# A nanobody against a ribonuclease P protein

The target is the ribonuclease P protein component from the Parcubacteria group.

Target sequence: MAHSYSLSRGDFKEIEKARFRREHGKLFTLTHGALSAAVSGVKFSCVVSKKVSSKAVERNLIKRRCRAAVLERVPRARGSTALVFYAKKTALGATYAEIKHDIADLLEKSREN

Starting nanobody, numbered sequentially along the chain: QVKLQQSGGGLVQPGGSLRLSCAASESRFSNADVGWYRQAPGNQRELVATIDKDGNPTYADSVKGRFTISRDNAKNTVYLQMNNLEPGDTAVYYCNLISSLDSDWVQVYWGQGTQVTVSS

Here is the predicted structure of the unmutated complex.
Amino acid sequence: MAHSYSLSRGDFKEIEKARFRREHGKLFTLTHGALSAAVSGVKFSCVVSKKVSSKAVERNLIKRRCRAAVLERVPRARGSTALVFYAKKTALGATYAEIKHDIADLLEKSREN
Amino acid sequence: QVKLQQSGGGLVQPGGSLRLSCAASESRFSNADVGWYRQAPGNQRELVATIDKDGNPTYADSVKGRFTISRDNAKNTVYLQMNNLEPGDTAVYYCNLISSLDSDWVQVYWGQGTQVTVSS
Repeated sequence: MAHSYSLSRGDFKEIEKARFRREHGKLFTLTHGALSAAVSGVKFSCVVSKKVSSKAVERNLIKRRCRAAVLERVPRARGSTALVFYAKKTALGATYAEIKHDIADLLEKSREN
Repeated sequence: QVKLQQSGGGLVQPGGSLRLSCAASESRFSNADVGWYRQAPGNQRELVATIDKDGNPTYADSVKGRFTISRDNAKNTVYLQMNNLEPGDTAVYYCNLISSLDSDWVQVYWGQGTQVTVSS
């Protein structure tokens, strides 16, 4: 029971299934949905693949900025909610203000659905 | 499973003070970051203050010098001391606990919220 809501390193496979909804932004794509866990809360991840940048330092900067932007506006969900933000190539070189704006728009769209 | 129990709050006159508490049921509280947020009627929720696992705080500009966040890891509790309260501080206040599950995931747990009303 407790393990059904605990995500592991490999849980990206569940999020990538078609039954989760997607919202498209200029810098990120958000995949989101409810998990079957009993714990109220939000799990989120910011994913920056090597397709965006081959340099780890650049990918980590995008991740840190994405995470900070999400935490400013992270929703208070009644159930267990998963949010995965996938960076697009356009996120490389984006300013923090641009990232914050894109993340805020995506979070607002996820509430409409 | 982590539960966050909030306490404190209530009605206070302008210039008054309140201390909010947020107690976690999880013994690994000391390795987590904690935040306070607020949401006034008709407004978006906003970040008020954070305190990281090492005790380093941050504050929104609107509360700097008036609010102090602190943590007591022995009691798994975070506090928000709110001084010189103004009517614009009226809101429901939420604490959260931010835990990194691994390098790819962040888990956020929320408290139930507590009302703060600043009115004469």

Every structure and outcome we discuss comes from computer prediction, not from measurement.

## The CDR3 strand

We begin with W105L, in the binder's CDR3, which is predicted to leave binding about unchanged. Trp105 lies against the target's Leu7, Phe12, Lys43, Phe44, Ser45 and Val84, whereas leucine reaches only Leu7. The contacts don't explain why so much can be lost at so little cost. We keep tryptophan.

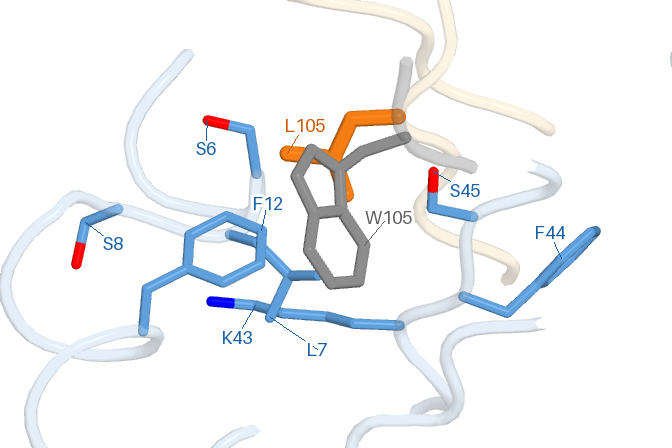
W105L near target Leu7, Phe12 and Phe44, with the old side chain gray, the new one orange and the target's residues blue. Each close-up shows one of several predicted models, with close polar atoms joined by dashes; the text follows the consensus of the predictions, so the two can differ.

Further along CDR3, V108H is predicted to weaken binding sharply. Val108 forms a backbone hydrogen bond with target Val42, as neighboring strands do in a sheet, and rests its side chain on target Phe44 and Val74. With histidine, the model finds no convincing placement for the binder. A larger, polar ring probably fits this greasy spot poorly.

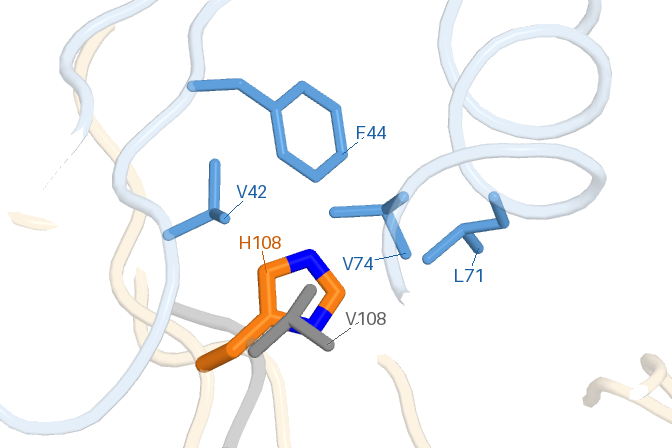
V108H with target Val42, Phe44, Leu71 and Val74.

The V108F mutant also ranks lower, though by less. Phenylalanine is hydrophobic, like the valine it replaces, yet the binding arrangement is again uncertain. Polarity alone, then, seems an incomplete explanation.

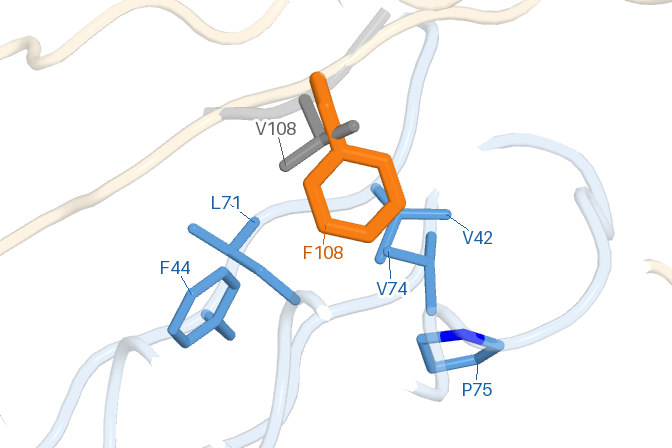
V108F beside target Val42, Phe44, Leu71 and Val74.

V108Y is expected to hurt badly. Tyrosine adds a hydroxyl to that ring, and no reliable complex emerges. We may infer that a side chain held this close by backbone pairing has limited room. Valine stays.

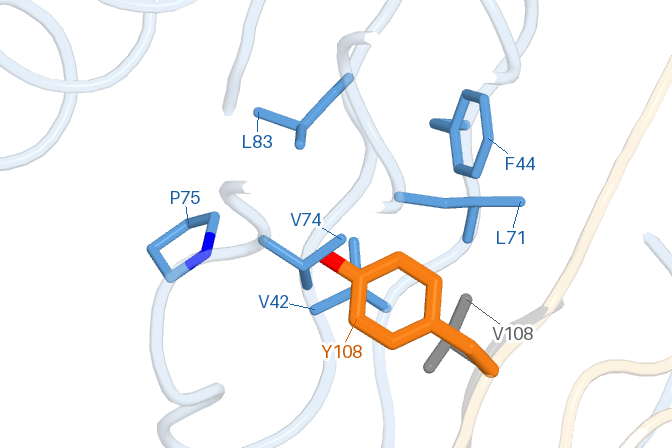
V108Y among target Val42, Phe44, Val74 and Leu83.

## The CDR3 turn

S103G is predicted to improve binding. The binder's Ser103 only grazes target Arg67, and glycine only grazes Ser45, so direct contacts offer little explanation. Glycine can adopt backbone angles that other residues find costly, which may ease the turn into the paired strand. This mutant becomes the best design so far.

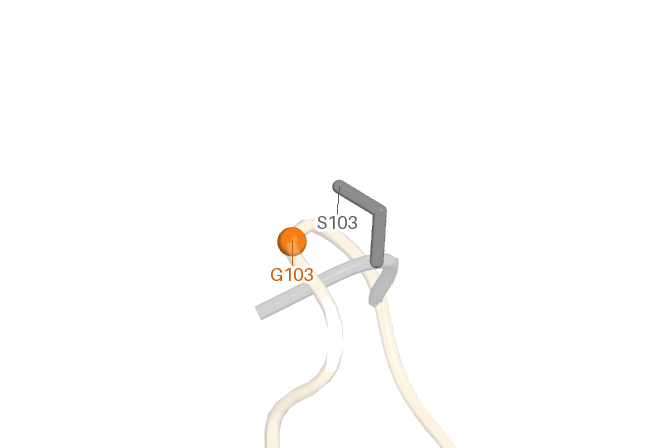
S103G, with the old binder laid onto the new pose and no target residue near enough to draw.

With L101Y, the ranking hardly moves. The binder's Leu101 touches target Ser6, while tyrosine makes no lasting contact. That touch appears to matter little in this design, and we retain leucine.

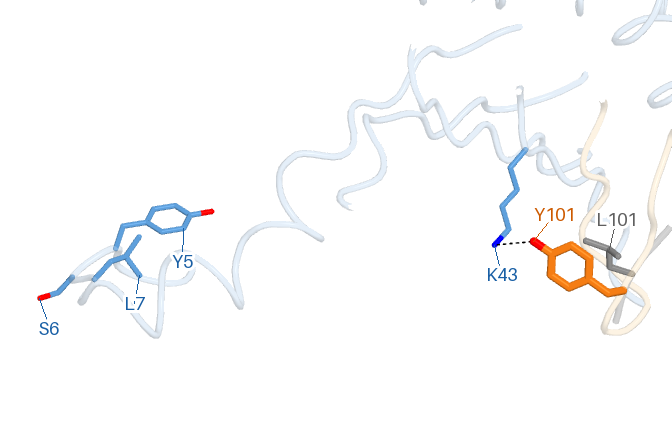
L101Y near target Tyr5, Ser6, Leu7 and Lys43.

## Around target Phe44

V108W is predicted to destabilize the complex severely. In the best design so far, the binder's Val108 still pairs with target Val42, and its side chain now meets Leu71. Tryptophan leaves the model unable to settle on a pose, in keeping with the idea that rings are too bulky here.

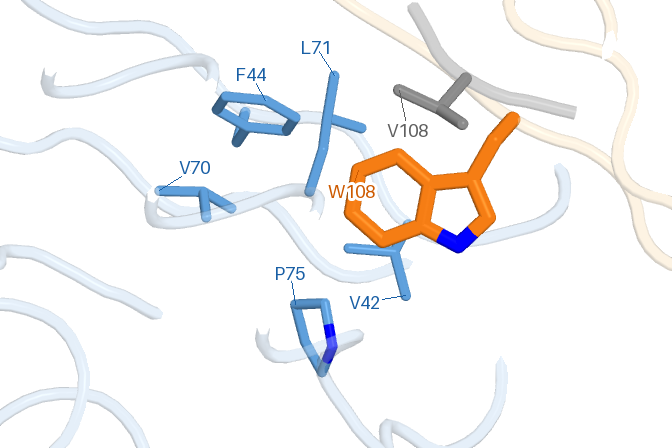
V108W with target Val42, Phe44, Val70 and Leu71.

The next mutant combines S99I, V106F and V108I, and it is predicted to strengthen binding. Binder position 99 has no persistent contact before or after. Phe106 keeps valine's backbone bond to target Phe44 and its contacts with Phe44 and Arg67; an aromatic ring can suit both such neighbors. Ile108 keeps the pairing with target Val42 and touches Phe44 as well as Leu71.

Elsewhere, the binder's Arg45 and Gln107 gain hydrogen bonds to the backbone of target Glu72 and Val42, respectively, while its Tyr109 leaves Ser40. We cannot credit any single substitution, and all three are carried forward.

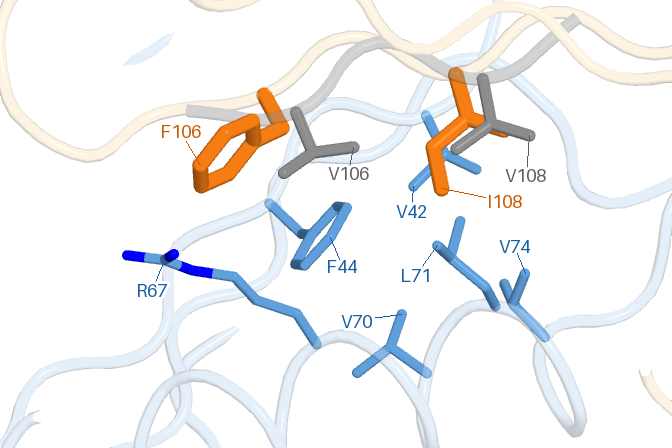
V108I and V106F beside target Val42, Phe44, Arg67 and Leu71.

F106P ranks far lower, with no dependable pose. The binder's Phe106 pairs its backbone with target Phe44, but proline has no amide hydrogen to donate and restricts backbone shape. It probably disrupts the strand pairing, besides removing the aromatic ring.

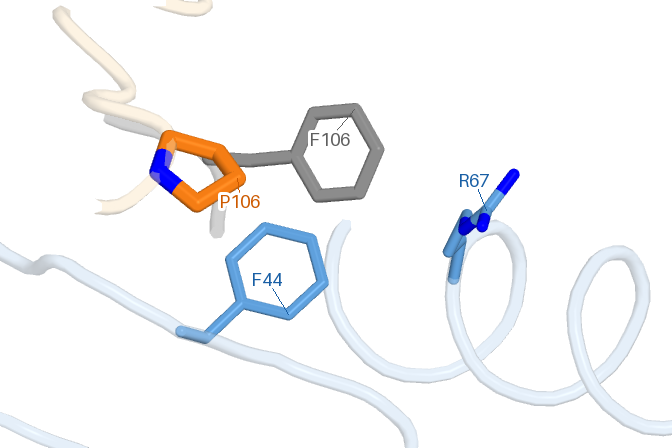
F106P laid onto the earlier design's pose, with target Phe44 and Arg67.

I108T is expected to make little difference. Threonine preserves the backbone bond to target Val42 and the contacts with Phe44 and Leu71. The binder's Gln107 loses its bond to Val42, while Asp102 gains one to target Ser6 and Tyr109 returns to Ser40. Like valine and isoleucine, threonine is compact and branched at the beta carbon, suggesting that shape matters more here than strict hydrophobicity. Isoleucine remains.

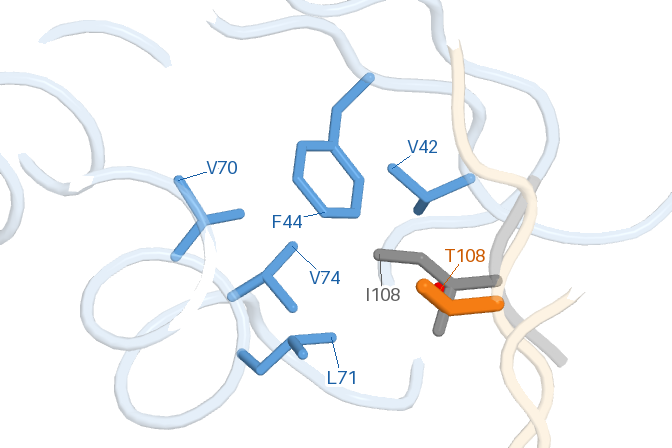
I108T with target Val42, Phe44 and Leu71.

Together, S27L, F106D and Q107V are predicted to impair binding. Leu27, in CDR1, reaches target Tyr5, which serine did not. Asp106 keeps the contacts of phenylalanine and adds a salt bridge to target Arg67. Val107 touches target Gly41 and Lys43, but gives up glutamine's hydrogen bonds to Lys43 and to the backbone of Ser40 and Val42.

The binder's Tyr37 and Arg45 also lose contact with target Glu72, and Leu101 with Lys43, while Tyr109 meets Gly41. The blame cannot be assigned, but a new salt bridge evidently does not guarantee a better ranking. We keep none of these substitutions.

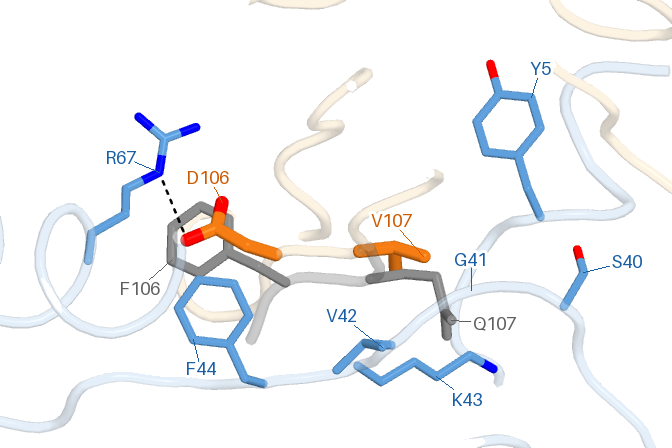
F106D and Q107V near target Ser40, Val42, Lys43, Phe44 and Arg67.

## Near target Tyr5 and Leu7

In CDR1, R28I is expected to help. Arginine only brushes target Tyr5, whereas isoleucine settles against it. A hydrophobic side chain plausibly suits that ring, and shedding a positive charge may help against so basic a target. This is now the best design so far.

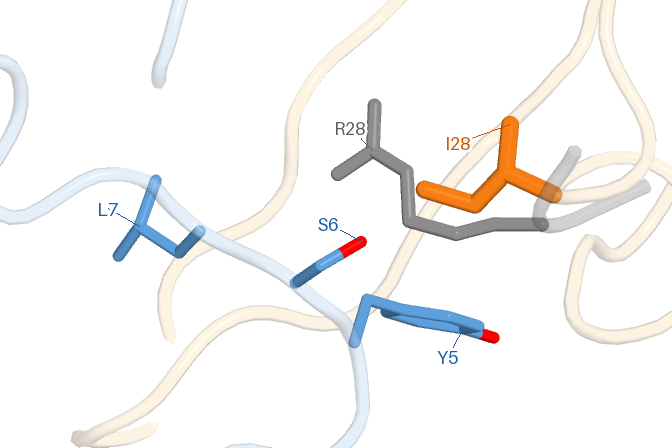
R28I beside target Tyr5, Ser6 and Leu7.

I99L ranks about level with it. The binder's Ile99 now contacts target Tyr5 too, and leucine does the same. Either branching pattern seems acceptable, so isoleucine stays.

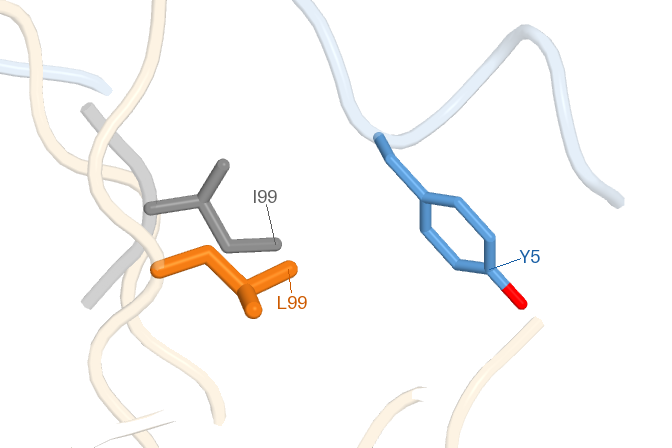
I99L next to target Tyr5.

L101V is predicted to weaken binding. Leu101 here lies against target Leu7 and Lys43. The shorter valine touches Ser6 and Leu7 but misses Lys43, and the binder's Gln107 loses its bond to the backbone of target Val42. Reach alone is a doubtful explanation, since tyrosine was tolerated in an earlier design without a stable contact. Valine's beta branching may instead alter the loop. We keep leucine.

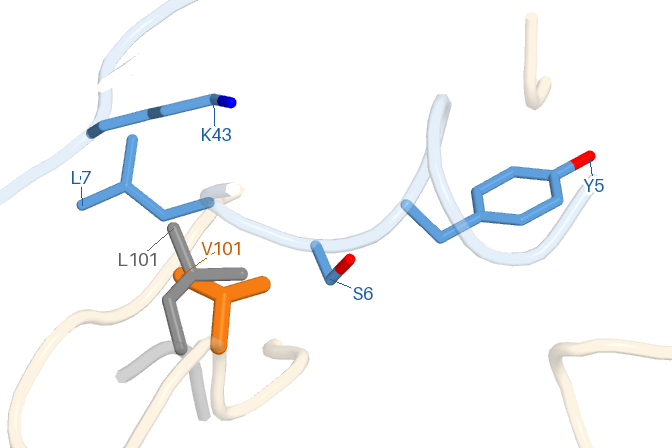
L101V with target Ser6, Leu7 and Lys43.

## Across CDR3 and CDR1

F106M is expected to hurt. Methionine retains the backbone bond to target Phe44 and the contacts with Phe44 and Arg67. The binder's Asn31, Ser100 and Asp102 gain hydrogen bonds to target Tyr5, but its Arg45 stops lying against Glu72, and Leu101 leaves Lys43. Perhaps a flat, rigid ring supports this arrangement better than a flexible chain does.

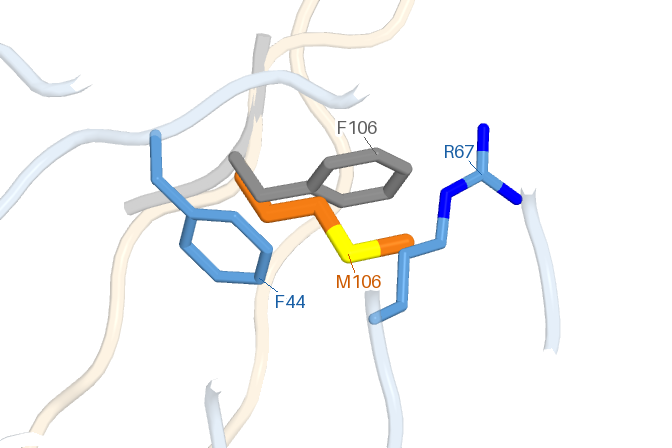
F106M beside target Phe44 and Arg67.

At the base of CDR3, N96Y is predicted to impair binding greatly. Asparagine scarcely reaches target Leu71, while tyrosine presses against it, and the binder's Ile98 and Trp110 gain contacts with target Phe44 and Val74. However, framework Tyr37 loses Leu71, and framework Gln44 loses both its hydrogen bond and its packing with target Arg73. The ring may be wedging the framework away from the helix.

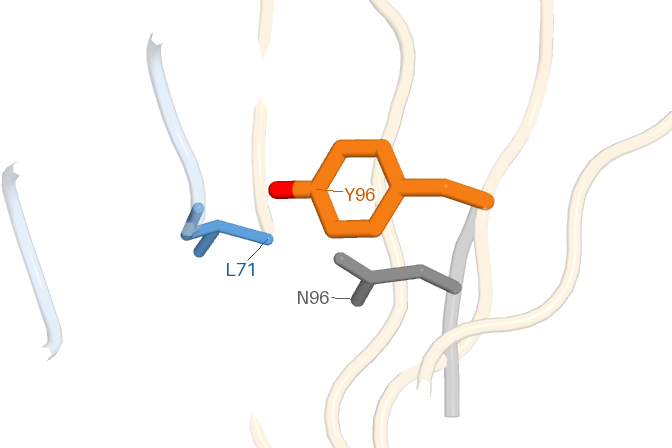
N96Y next to target Leu71.

D102P leaves predicted binding essentially where it was. Aspartate and proline both just skim target Leu7. Proline is probably tolerated because this position lies outside the paired strand, but we do not adopt it.

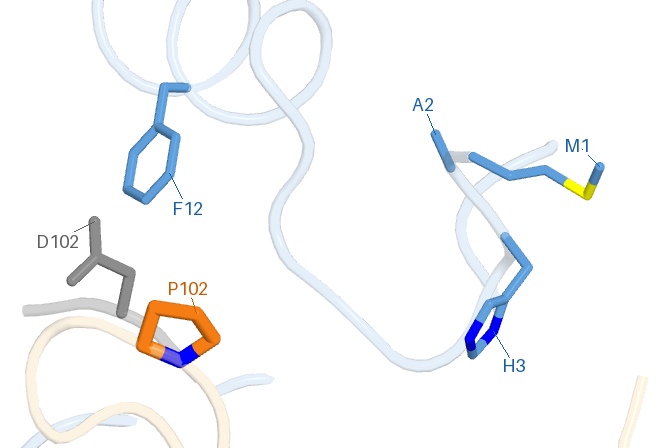
D102P near target Met1, Ala2, His3 and Phe12.

In CDR1, N31G is predicted to have little effect. Neither residue holds a consistent contact with the target, although the binder's Asp102 gains one with target Ser6. The position seems peripheral, and asparagine stays.

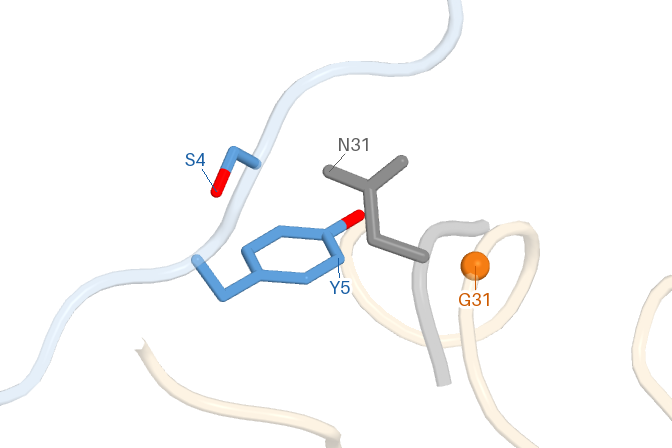
N31G near target Ser4 and Tyr5.

## What this target wants

The best design overall carries R28I, S99I, S103G, V106F and V108I. It ranks far higher than the start, and its interface is predicted with confidence.

Final sequence: QVKLQQSGGGLVQPGGSLRLSCAASESIFSNADVGWYRQAPGNQRELVATIDKDGNPTYADSVKGRFTISRDNAKNTVYLQMNNLEPGDTAVYYCNLIISLDGDWFQIYWGQGTQVTVSS

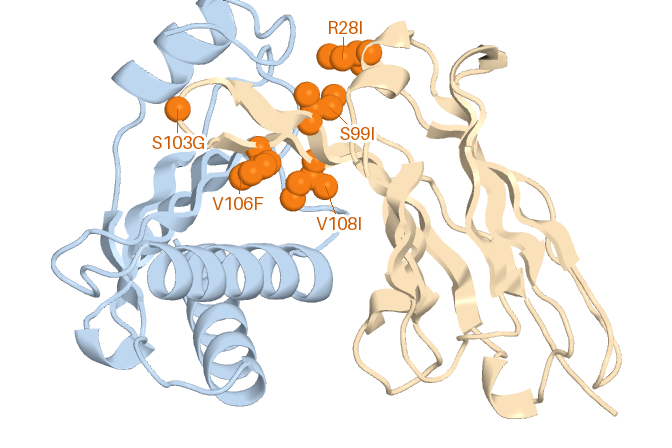
The final complex, with the target pale blue, the binder pale orange and the side chains that differ from the start as orange spheres.

The predictions favor a CDR3 that pairs with the target's strand, through backbone bonds from binder positions 106 and 108 to target Phe44 and Val42. At 108 they favor a compact, beta-branched residue: isoleucine, valine or threonine. At 106 they prefer phenylalanine to methionine, against target Phe44 and Arg67. Between them, Gln107 supplies hydrogen bonds, though its contribution was never isolated. Trp105 covers a broad patch, yet leucine served about as well in the starting design.

Around that strand, the predictions favor glycine at binder position 103, leucine over valine at 101, and aliphatic side chains at 28 and 99 facing target Tyr5. The framework takes part as well, with Tyr37, Gln44, Arg45, Tyr94 and Trp110 meeting the target from Leu71 to Arg76.

They argue against rings at 108, proline at 106, and a bulky tyrosine at 96, where a local gain in contact comes with losses along the framework.